# Editing a minibinder against a DUF2946 family protein

The target was a DUF2946 family protein from Oxalobacteraceae.

Target sequence: MDQIVLQAMQKWPNVPHCHGWLGLDARGAWRMRDETAQRQNLPGDKIMHIALVGFINRNYKADEQGCWYFQNGPQRVYVDLALTPYIAHTDPLQGYVLQTGEAMGAIEAVMLTEEGRLLLIAA

Starting binder: VSDDEVDWQDIEPGGYHFYEARVAEHPGKVANVLISSAENARRYARDVFDVPDDAEVEVVRIRAGDTQ

Predicted structure:
């Protein structure tokens, strides 16, 4: 988590949480959901700014209830997940890489959903 | 009286946007924040960089389609 974010959390410890504005789609893209997208429950616009995506990924966490959020300074921005909180892609050097840029740990289980999607449980 | 403080509860009709803020006092450092206005982004940046409330802040709005 970034130092600026940690400083902000100390300065503003009681900021209300934000919902609806950020999504993670099934292909691992971060999406900005404006008011129209939120009203219509649409995925939102893909965030293509590499540095901003990196910032989001570095500050992405789960709470104690298993809900995932981006730590936006002092404010948690809860993520609308299309599928799983981590989306793996193949990488010729590392095998599987998460949307966060981190290498995926060892695969511990493989499951198939009723829709035919593969779910991986990893370390 | 508290007009210079960040309003984290601002639910203005414009909604939230991503901003990138820089101050001359900290060259090479960037503050990214999802917030309701450029003015709030400036206030946020001044506080996290510990600069005066009247310091100049360079703020750029980052739209979803923007690339580096």
């Amino acid at each position: 988590m970034d130092q600026i974010v940690l400083q902000a959390m100390q300065k503003w410890p009681n900021v209300p949480h934000c919902h609806g504005w950020l999504g993670l789609d099934a292909r691992g893209a971060w999406r900005m959901r404006d008011e129209t997208a939120q009203r219509q429950n649409l995925p939102g616009d893909k965030i293509m700014h590499i540095a901003l995506v990196g910032f989001i990924n570095r500050n992405y966490k789960a709470d104690e209830q298993g809900c995932w959020y981006f730590q936006n300074g002092p404010q948690r921005v809860y993520v609308d997940l299309a599928l799983t909180p981590y989306i793996a892609h193949t990488d010729p050097l590392q095998g599987y890489v998460l949307q966060t840029g981190e290498a995926m740990g060892a695969i511990e289980a493989v499951m198939l959903t009723e829709e035919g999607r593969l779910l991986l449980i990893a370390a | 009286v508290s007009d210079d403080e960040v309003d984290w509860q601002d639910i203005e009709p414009g909604g939230y946007h991503f901003y990138e803020a820089r101050v001359a006092e900290h060259p090479g450092k960037v503050a990214n924040v999802l917030i309701s206005s450029a003015e709030n982004a400036r206030r946020y940046a001044r506080d996290v960089f510990d600069v005066p409330d009247d310091a100049e802040v360079e703020v750029v709005r980052i739209r979803a389609g923007d690339t580096q």

All structures and binding effects described here were predicted by computation, not measured.

## 1. Gln68Asp

The binder's last residue, Gln68, rested against target His49. The Gln68Asp mutant was predicted to bind more tightly than the starting design and became the baseline.

Asp68 kept that contact, added target Ile50, and hydrogen-bonded to the backbone of Ile50 and Ala51. These residues begin a helix, where exposed backbone NH groups probably suited a short, negatively charged side chain.

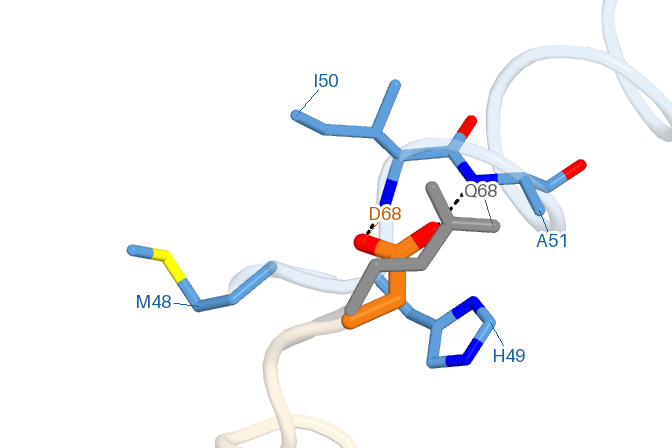
Gln68Asp beside target Met48, His49, Ile50 and Ala51, with the old side chain in gray, the new one in orange and target residues in blue. These views use one predicted model apiece and draw its polar contacts as dashes; the text counts only contacts that most of the models share.

## 2. Phe18Arg

Phe18, on the binder's first strand, lay against target Met32, Leu52 and Phe70. With arginine there, the binder was expected to associate far less readily, and the baseline stayed.

No reliable bound structure emerged. The likely cause was the cost of burying a charge among hydrophobic side chains.

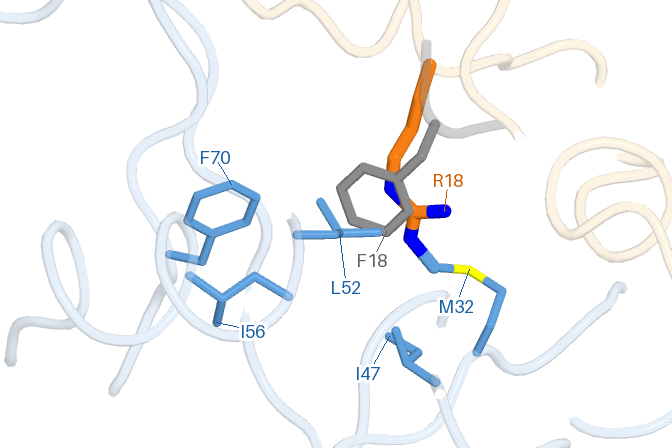
Phe18Arg with target Met32, Ile47, Leu52, Ile56 and Phe70.

## 3. Trp8Phe + Gly15Arg + His17Leu + Tyr44Met

Binder loop residue Trp8 contacted target Trp12, Val15, Pro74 and Gln75, while helical Tyr44 met target Ala8, Trp12 and Gly73. Gly15 and His17 only grazed target Trp21 and Met32, respectively. The mutant was modelled as a much weaker binder and was dropped.

Its placement on the target was uncertain. Shrinking two aromatic neighbors of target Trp12 may have hurt, but no edit was isolated.

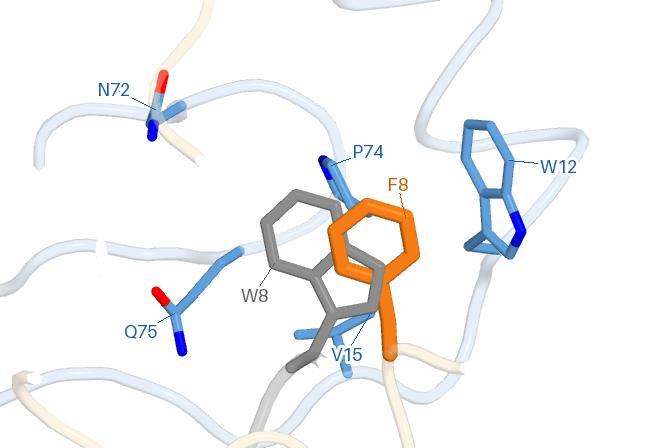
Trp8Phe with target Trp12, Val15, Asn72, Pro74 and Gln75.

## 4. Phe18Ile + Val33Ala + Phe49Ile + Asp66Met

Binder Phe18 occupied its hydrophobic patch, Val33 brushed target Asn72, Phe49 touched target Ile4, and Asp66 shared a backbone hydrogen bond with target His49. Together, the edits greatly weakened predicted binding and were discarded.

There was no dependable complex to inspect. Three hydrophobic side chains had become smaller, which could have left gaps in the interface or the binder's own fold.

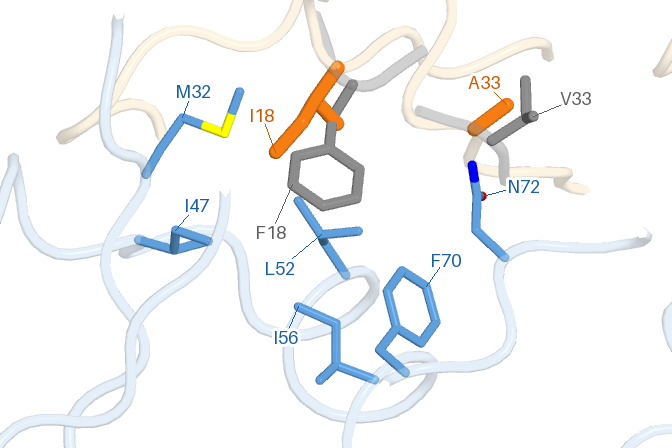
Phe18Ile + Val33Ala with target Met32, Leu52, Phe70 and Asn72.

## 5. Tyr16Phe

Binder loop residue Tyr16 leaned on target Cys18 and Trp21. Removing its hydroxyl left the computed affinity about the same, so the baseline was retained.

Phe16 held both contacts, and binder Phe18 now reached target Ile56. The ring, rather than the hydroxyl, appeared to do the work.

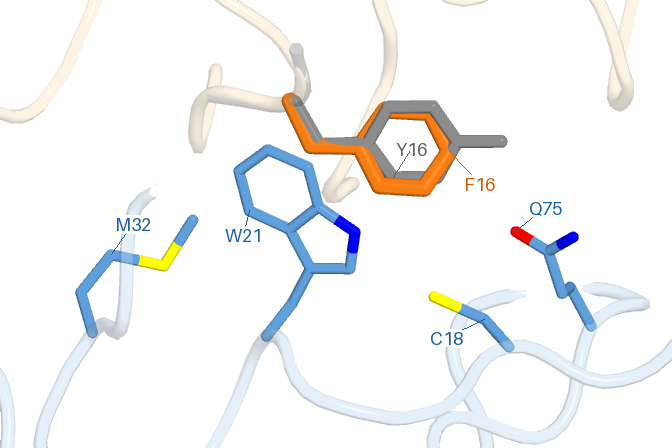
Tyr16Phe with target Cys18, Trp21, Met32 and Gln75.

## 6. Trp8Phe + Asn32Leu + Val48Trp + Asp66Ser

Binder Trp8 sat among the loops around target Trp12, Asn32 touched target Phe55, Val48 met target Ile4 and Ala8, and Asp66 bonded to target His49. The mutant was predicted to bind far less tightly and was set aside.

Leu32 added target Ala51 and Leu52, and Trp48 traded target Ala8 for Val5 and Phe55. However, Phe8 lost target Trp12, Ser66 made no lasting contact, and binder Tyr44 left target Ala8 and Gly73. These losses apparently outweighed the gains, which included a salt bridge from binder Asp47 to target Lys11.

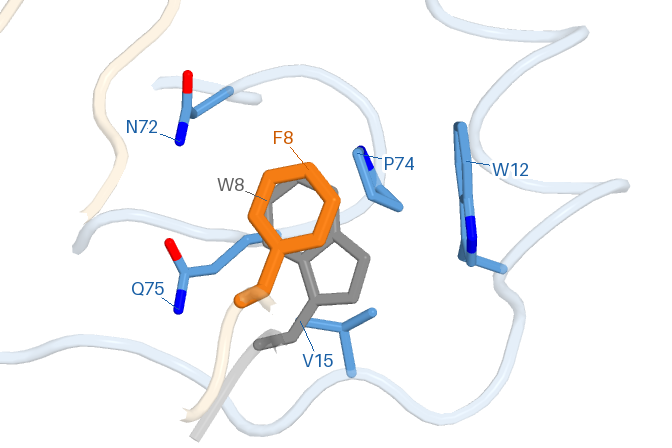
Trp8Phe beside target Trp12, Val15, Pro74 and Gln75.

## 7. Trp8Tyr + Asp10Glu + Val48Phe + Thr67Ser

Binder Trp8 contacted the target loops and Val48 the target's first helix. Asp10 had no stable partner, and Thr67 skimmed target Met48 and His49. This mutant was expected to associate much less readily and was not kept.

No convincing binding arrangement was found. A smaller ring at position 8 or crowding at position 48 could have contributed.

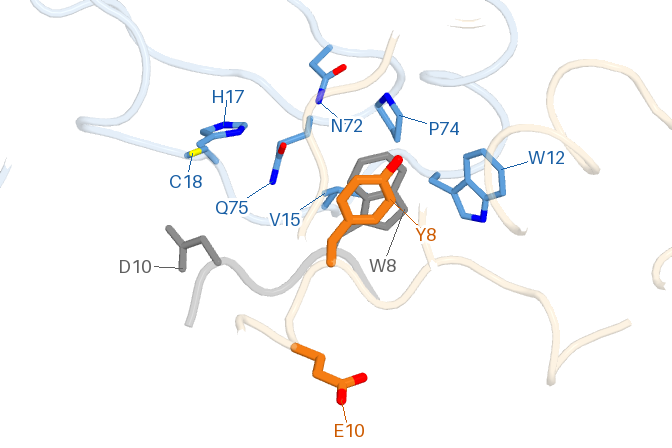
Trp8Tyr + Asp10Glu with target Trp12, Val15, His17, Cys18, Pro74 and Gln75.

## 8. Asp3Asn

Asp3, in the binder's opening loop, made no persistent target contact. The mutant was modelled as neither clearly stronger nor weaker, and the baseline stood.

Asn3 also found no partner, although binder Phe18 picked up target Ile56. The charge at position 3 seemed to matter little in this setting.

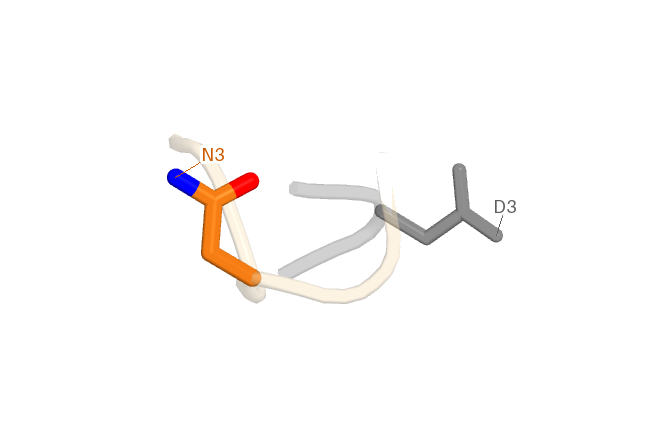
Asp3Asn, with the old binder overlaid on the new pose and no target residue near enough to draw.

## 9. Leu34Arg + Val48Ile + Ala64Pro + Asp68Gln

Leu34, on the binder's second strand, contacted target Met32 and Val77 and bonded through its backbone to Asn72. Binder Ala64 touched target Asp45 and paired backbones with Met48. Val48 met target Ile4 and Ala8, while Asp68 capped the helix at target Ile50. The edits sharply weakened computed binding and were rejected.

The complex could not be modelled with confidence. Plausible causes included a buried charge at position 34, proline's restricted backbone and missing NH, and loss of the cap.

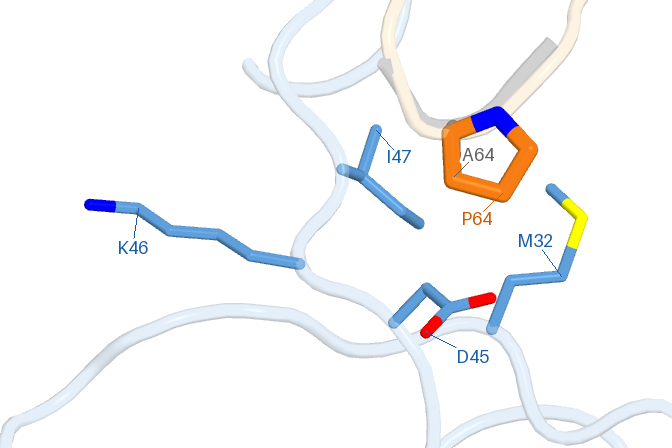
Ala64Pro with target Met32, Asp45, Lys46 and Ile47.

## 10. Asp3Asn + Tyr16Phe + Asn32Phe + Asp47Ile

Binder Asp3 had no steady partner, Tyr16 met target Cys18 and Trp21, and strand residue Asn32 touched target Phe55. Helical Asp47 lay on target Trp12 and bonded through its backbone to Lys11. Predicted affinity improved, and all four edits entered the baseline.

Phe32 spread across target His49, Ala51, Leu52 and Phe55. Ile47 lay against target Lys11 and Trp12 without the hydrogen bond, and binder Asp10 gained packing and a hydrogen bond with target Trp21. Contacts at positions 3 and 16 were unchanged. Since those two edits had been neutral alone, broader nonpolar contact at position 32, 47 or both was the likeliest explanation.

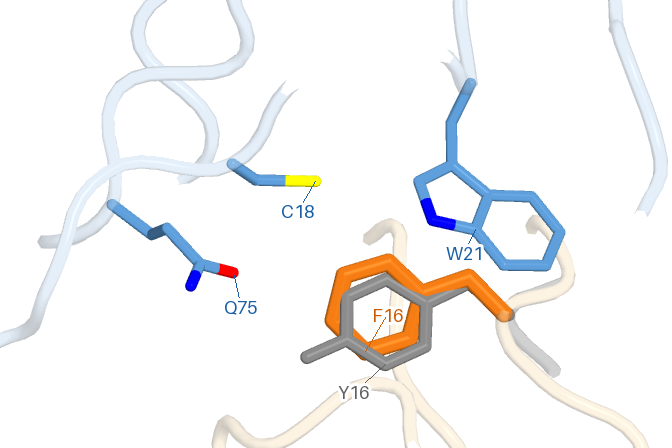
Tyr16Phe beside target Cys18, Trp21 and Gln75.

## 11. Gly14Ser + Ala31Tyr + Ile47Leu + Asp66Tyr

Binder Gly14 and Ala31 only just reached target Glu35 and Ile4, respectively. Ile47 covered target Lys11 and Trp12, and Asp66 paired backbones with target His49. The mutant was predicted to hold the target far less tightly and was abandoned.

Ser14 grazed target Trp21, Tyr31 settled on target Ile4, and Leu47 kept the same partners. Tyr66 met target Met48 but lost the backbone bond, and binder Asp68 slipped off target His49. A disturbed tail may have cost more than was gained elsewhere, including a hydrogen bond from binder Glu20 to that histidine.

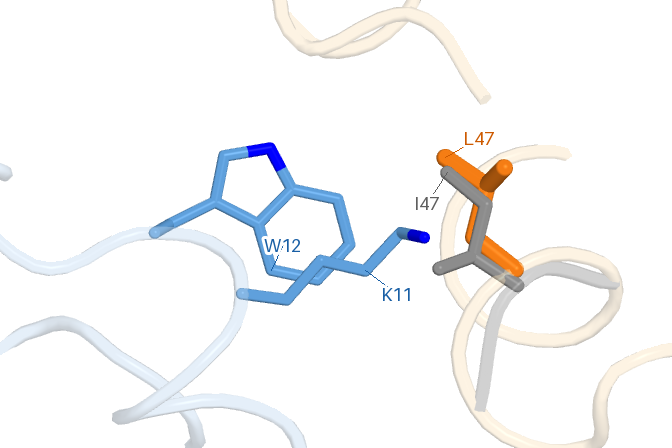
Ile47Leu with target Lys11 and Trp12.

## 12. Glu12Gln + Phe18Leu + Tyr44Ile + Ile47His

Binder Glu12 lacked a regular contact, Phe18 met target Met32, Leu52 and Phe70, and Tyr44 and Ile47 both touched target Trp12. The mutant was expected to associate far less readily, leaving the baseline in place.

No trustworthy structure of the pair resulted. Leucine and isoleucine, though hydrophobic, may have been poor substitutes for broad aromatic rings.

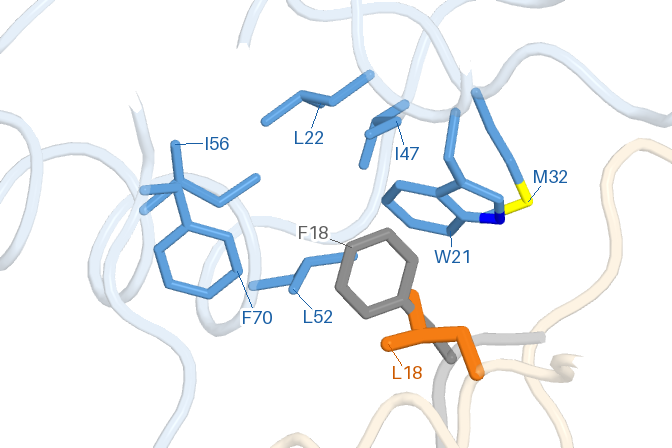
Phe18Leu with target Trp21, Met32, Leu52, Ile56 and Phe70.

## 13. Gly14Tyr + Phe18Ser + Tyr44Met + Thr67Leu

Binder Gly14 brushed target Glu35, and Thr67 brushed target Met48 and His49. Phe18 filled the patch around target Phe70, while Tyr44 lay by target Ala8 and Trp12. This mutant was computed to be much the weaker binder and went no further.

Its binding mode remained unresolved. Small, polar serine probably left the hydrophobic patch uncovered, though the other edits could have shared the blame.

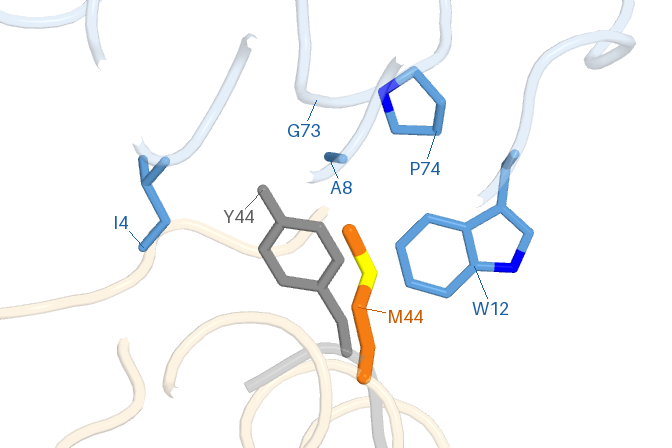
Tyr44Met, with the mutant overlaid on the earlier design's pose, near target Ile4, Ala8, Trp12, Gly73 and Pro74.

## 14. Ile11Pro + Glu39Arg + Arg46Ile + Phe49Tyr

Binder loop residue Ile11 and helix residues Glu39 and Arg46 had no sustained target contact, while Phe49 touched target Ile4. The edits greatly strengthened predicted binding, and the mutant became the baseline.

Tyr49 stayed on target Ile4, Pro11 grazed target Glu35, and Arg39 and Ile46 remained off the interface, so these contacts did not explain the gain. Elsewhere, binder Asn3 now hydrogen-bonded with target Lys11 and Trp12, and Glu20 with target His49, while Trp8 lost its packing against target Gln75. Proline might have stiffened the opening loop in a useful shape, but it was not tested alone.

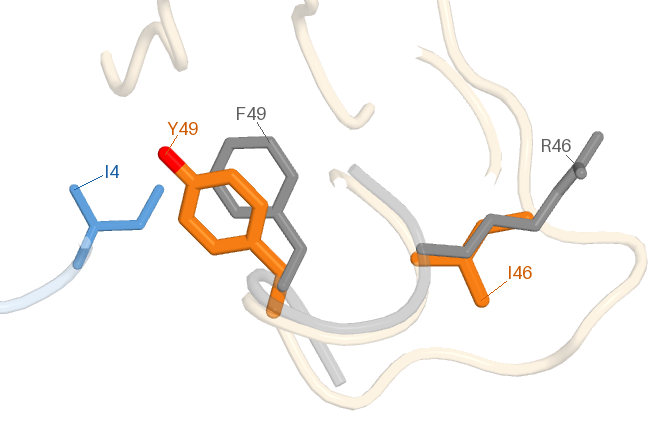
Phe49Tyr + Arg46Ile with target Ile4.

## 15. Asn3Gln + Val6Ser + Phe32Glu + Leu34Gln

Binder Asn3 engaged target Lys11 and Trp12, and Val6 touched the same tryptophan. Phe32 covered the surface around target Leu52, and Leu34 met target Met32 and Val77. Computed affinity was severely compromised, and the edits were dropped.

Gln3 and Ser6 lost hold of the target. Glu32 kept only target Phe55 while adding a salt bridge to Arg58, and Gln34 shifted to target Leu52, retaining its backbone bond. Binder Asp10 and Glu20 lost their hydrogen bonds. The salt bridge apparently could not repay the lost packing and bonds.

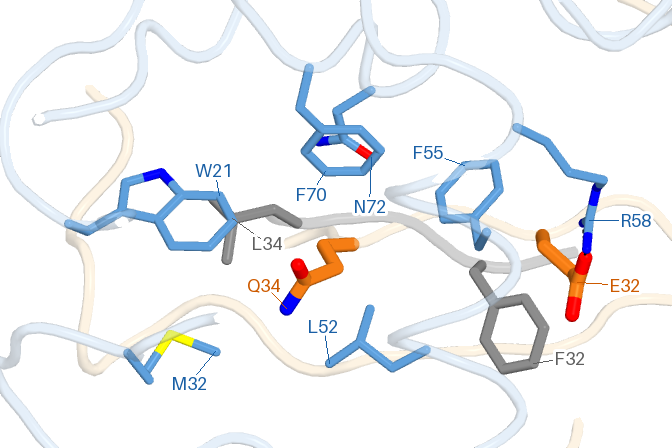
Leu34Gln + Phe32Glu with target Met32, Leu52, Phe55, Arg58 and Asn72.

## 16. Phe16Leu + Glu20Leu + Phe32Arg + Asp68Gln

Binder Phe16 lay on target Cys18 and Trp21, while Glu20, Phe32 and Asp68 gathered around target His49 and the helix after it. The mutant was predicted to bind much less tightly and was not adopted.

Leu16 lost target Cys18, Leu20 had no steady partner, and Arg32 retained only target Leu52 and Phe55. Gln68 touched target His49 but no longer capped the helix. Thinner contact in this region probably outweighed gains by binder Trp8, Tyr44 and Ile47.

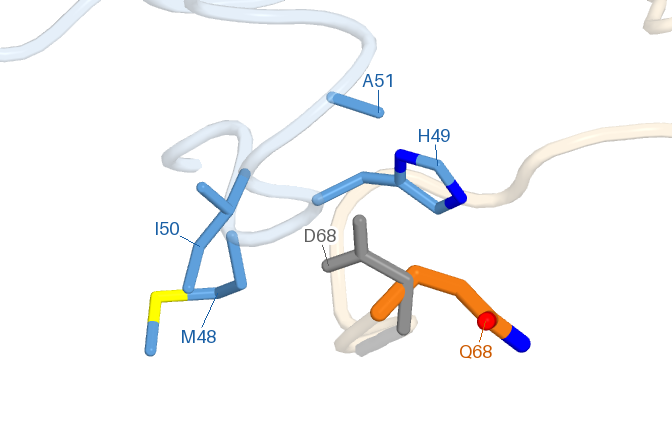
Asp68Gln with target Met48, His49, Ile50 and Ala51.

## 17. Trp8Tyr + Phe16Tyr + Glu20Thr + Asp66Thr

Binder Trp8 contacted target Trp12, Val15 and Pro74, with a backbone bond to Gln75. Phe16 met target Cys18 and Trp21, and Glu20 and Asp66 both hydrogen-bonded to target His49. The mutant was expected to associate far less readily, so the baseline held.

Tyr16 kept its partners, but Tyr8 lost target Trp12 and the backbone bond, and neither threonine bonded to target His49. Binder Asn3 and Asp10 also lost hydrogen bonds. Loosening around both target Trp12 and His49 was the likely cause.

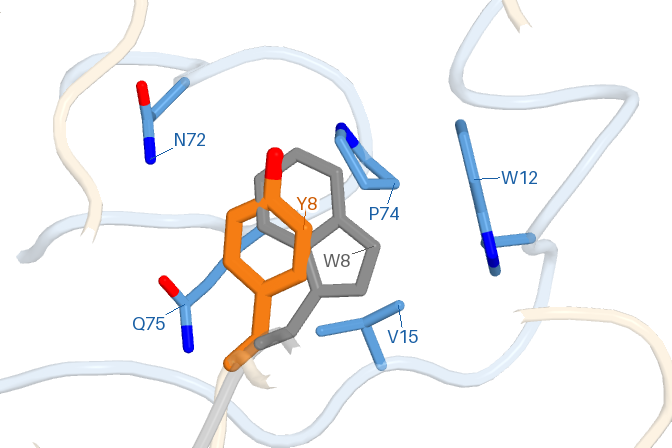
Trp8Tyr with target Trp12, Val15, Asn72, Pro74 and Gln75.

## What the target wants from a binder

The best design was mutant 14, predicted to bind far better than the start. It carried Asp3Asn + Ile11Pro + Tyr16Phe + Asn32Phe + Glu39Arg + Arg46Ile + Asp47Ile + Phe49Tyr + Gln68Asp.

Final binder: VSNDEVDWQDPEPGGFHFYEARVAEHPGKVAFVLISSARNARRYAIIVYDVPDDAEVEVVRIRAGDTD

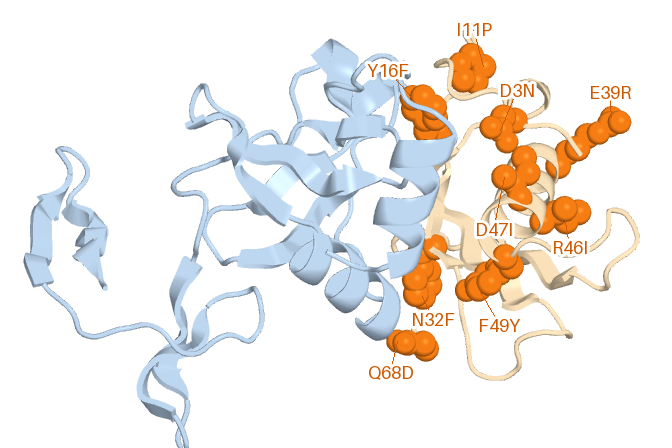
The whole final complex, with the target in pale blue, the binder in pale orange and side chains that differ from the start as orange spheres.

The predictions favored a hydrophobic face on the binder's strands: Phe18 against target Met32, Leu52 and Phe70, Phe32 against target His49, Ala51, Leu52 and Phe55, and Leu34 against target Met32 and Val77. Nearby, either phenylalanine or tyrosine served at binder position 16.

They also favored surrounding target Trp12 with binder Val6, Trp8, Tyr44, Ile47 and Val48, with Asn3 adding hydrogen bonds. Around target His49, the preferred design used precise polar contacts: a hydrogen bond from binder Glu20, backbone pairing through Ala64 and Asp66, and a helix cap from Asp68, the only edit predicted to help on its own.

The clearest thing to avoid was arginine at binder position 18. The predictions also disfavored mutants with smaller side chains at 8, 18 or 44, charged or polar replacements at 32 or 34, bulkier residues at 48, or any replacement tried at 66. Those edits always came in groups, so their individual costs remained uncertain.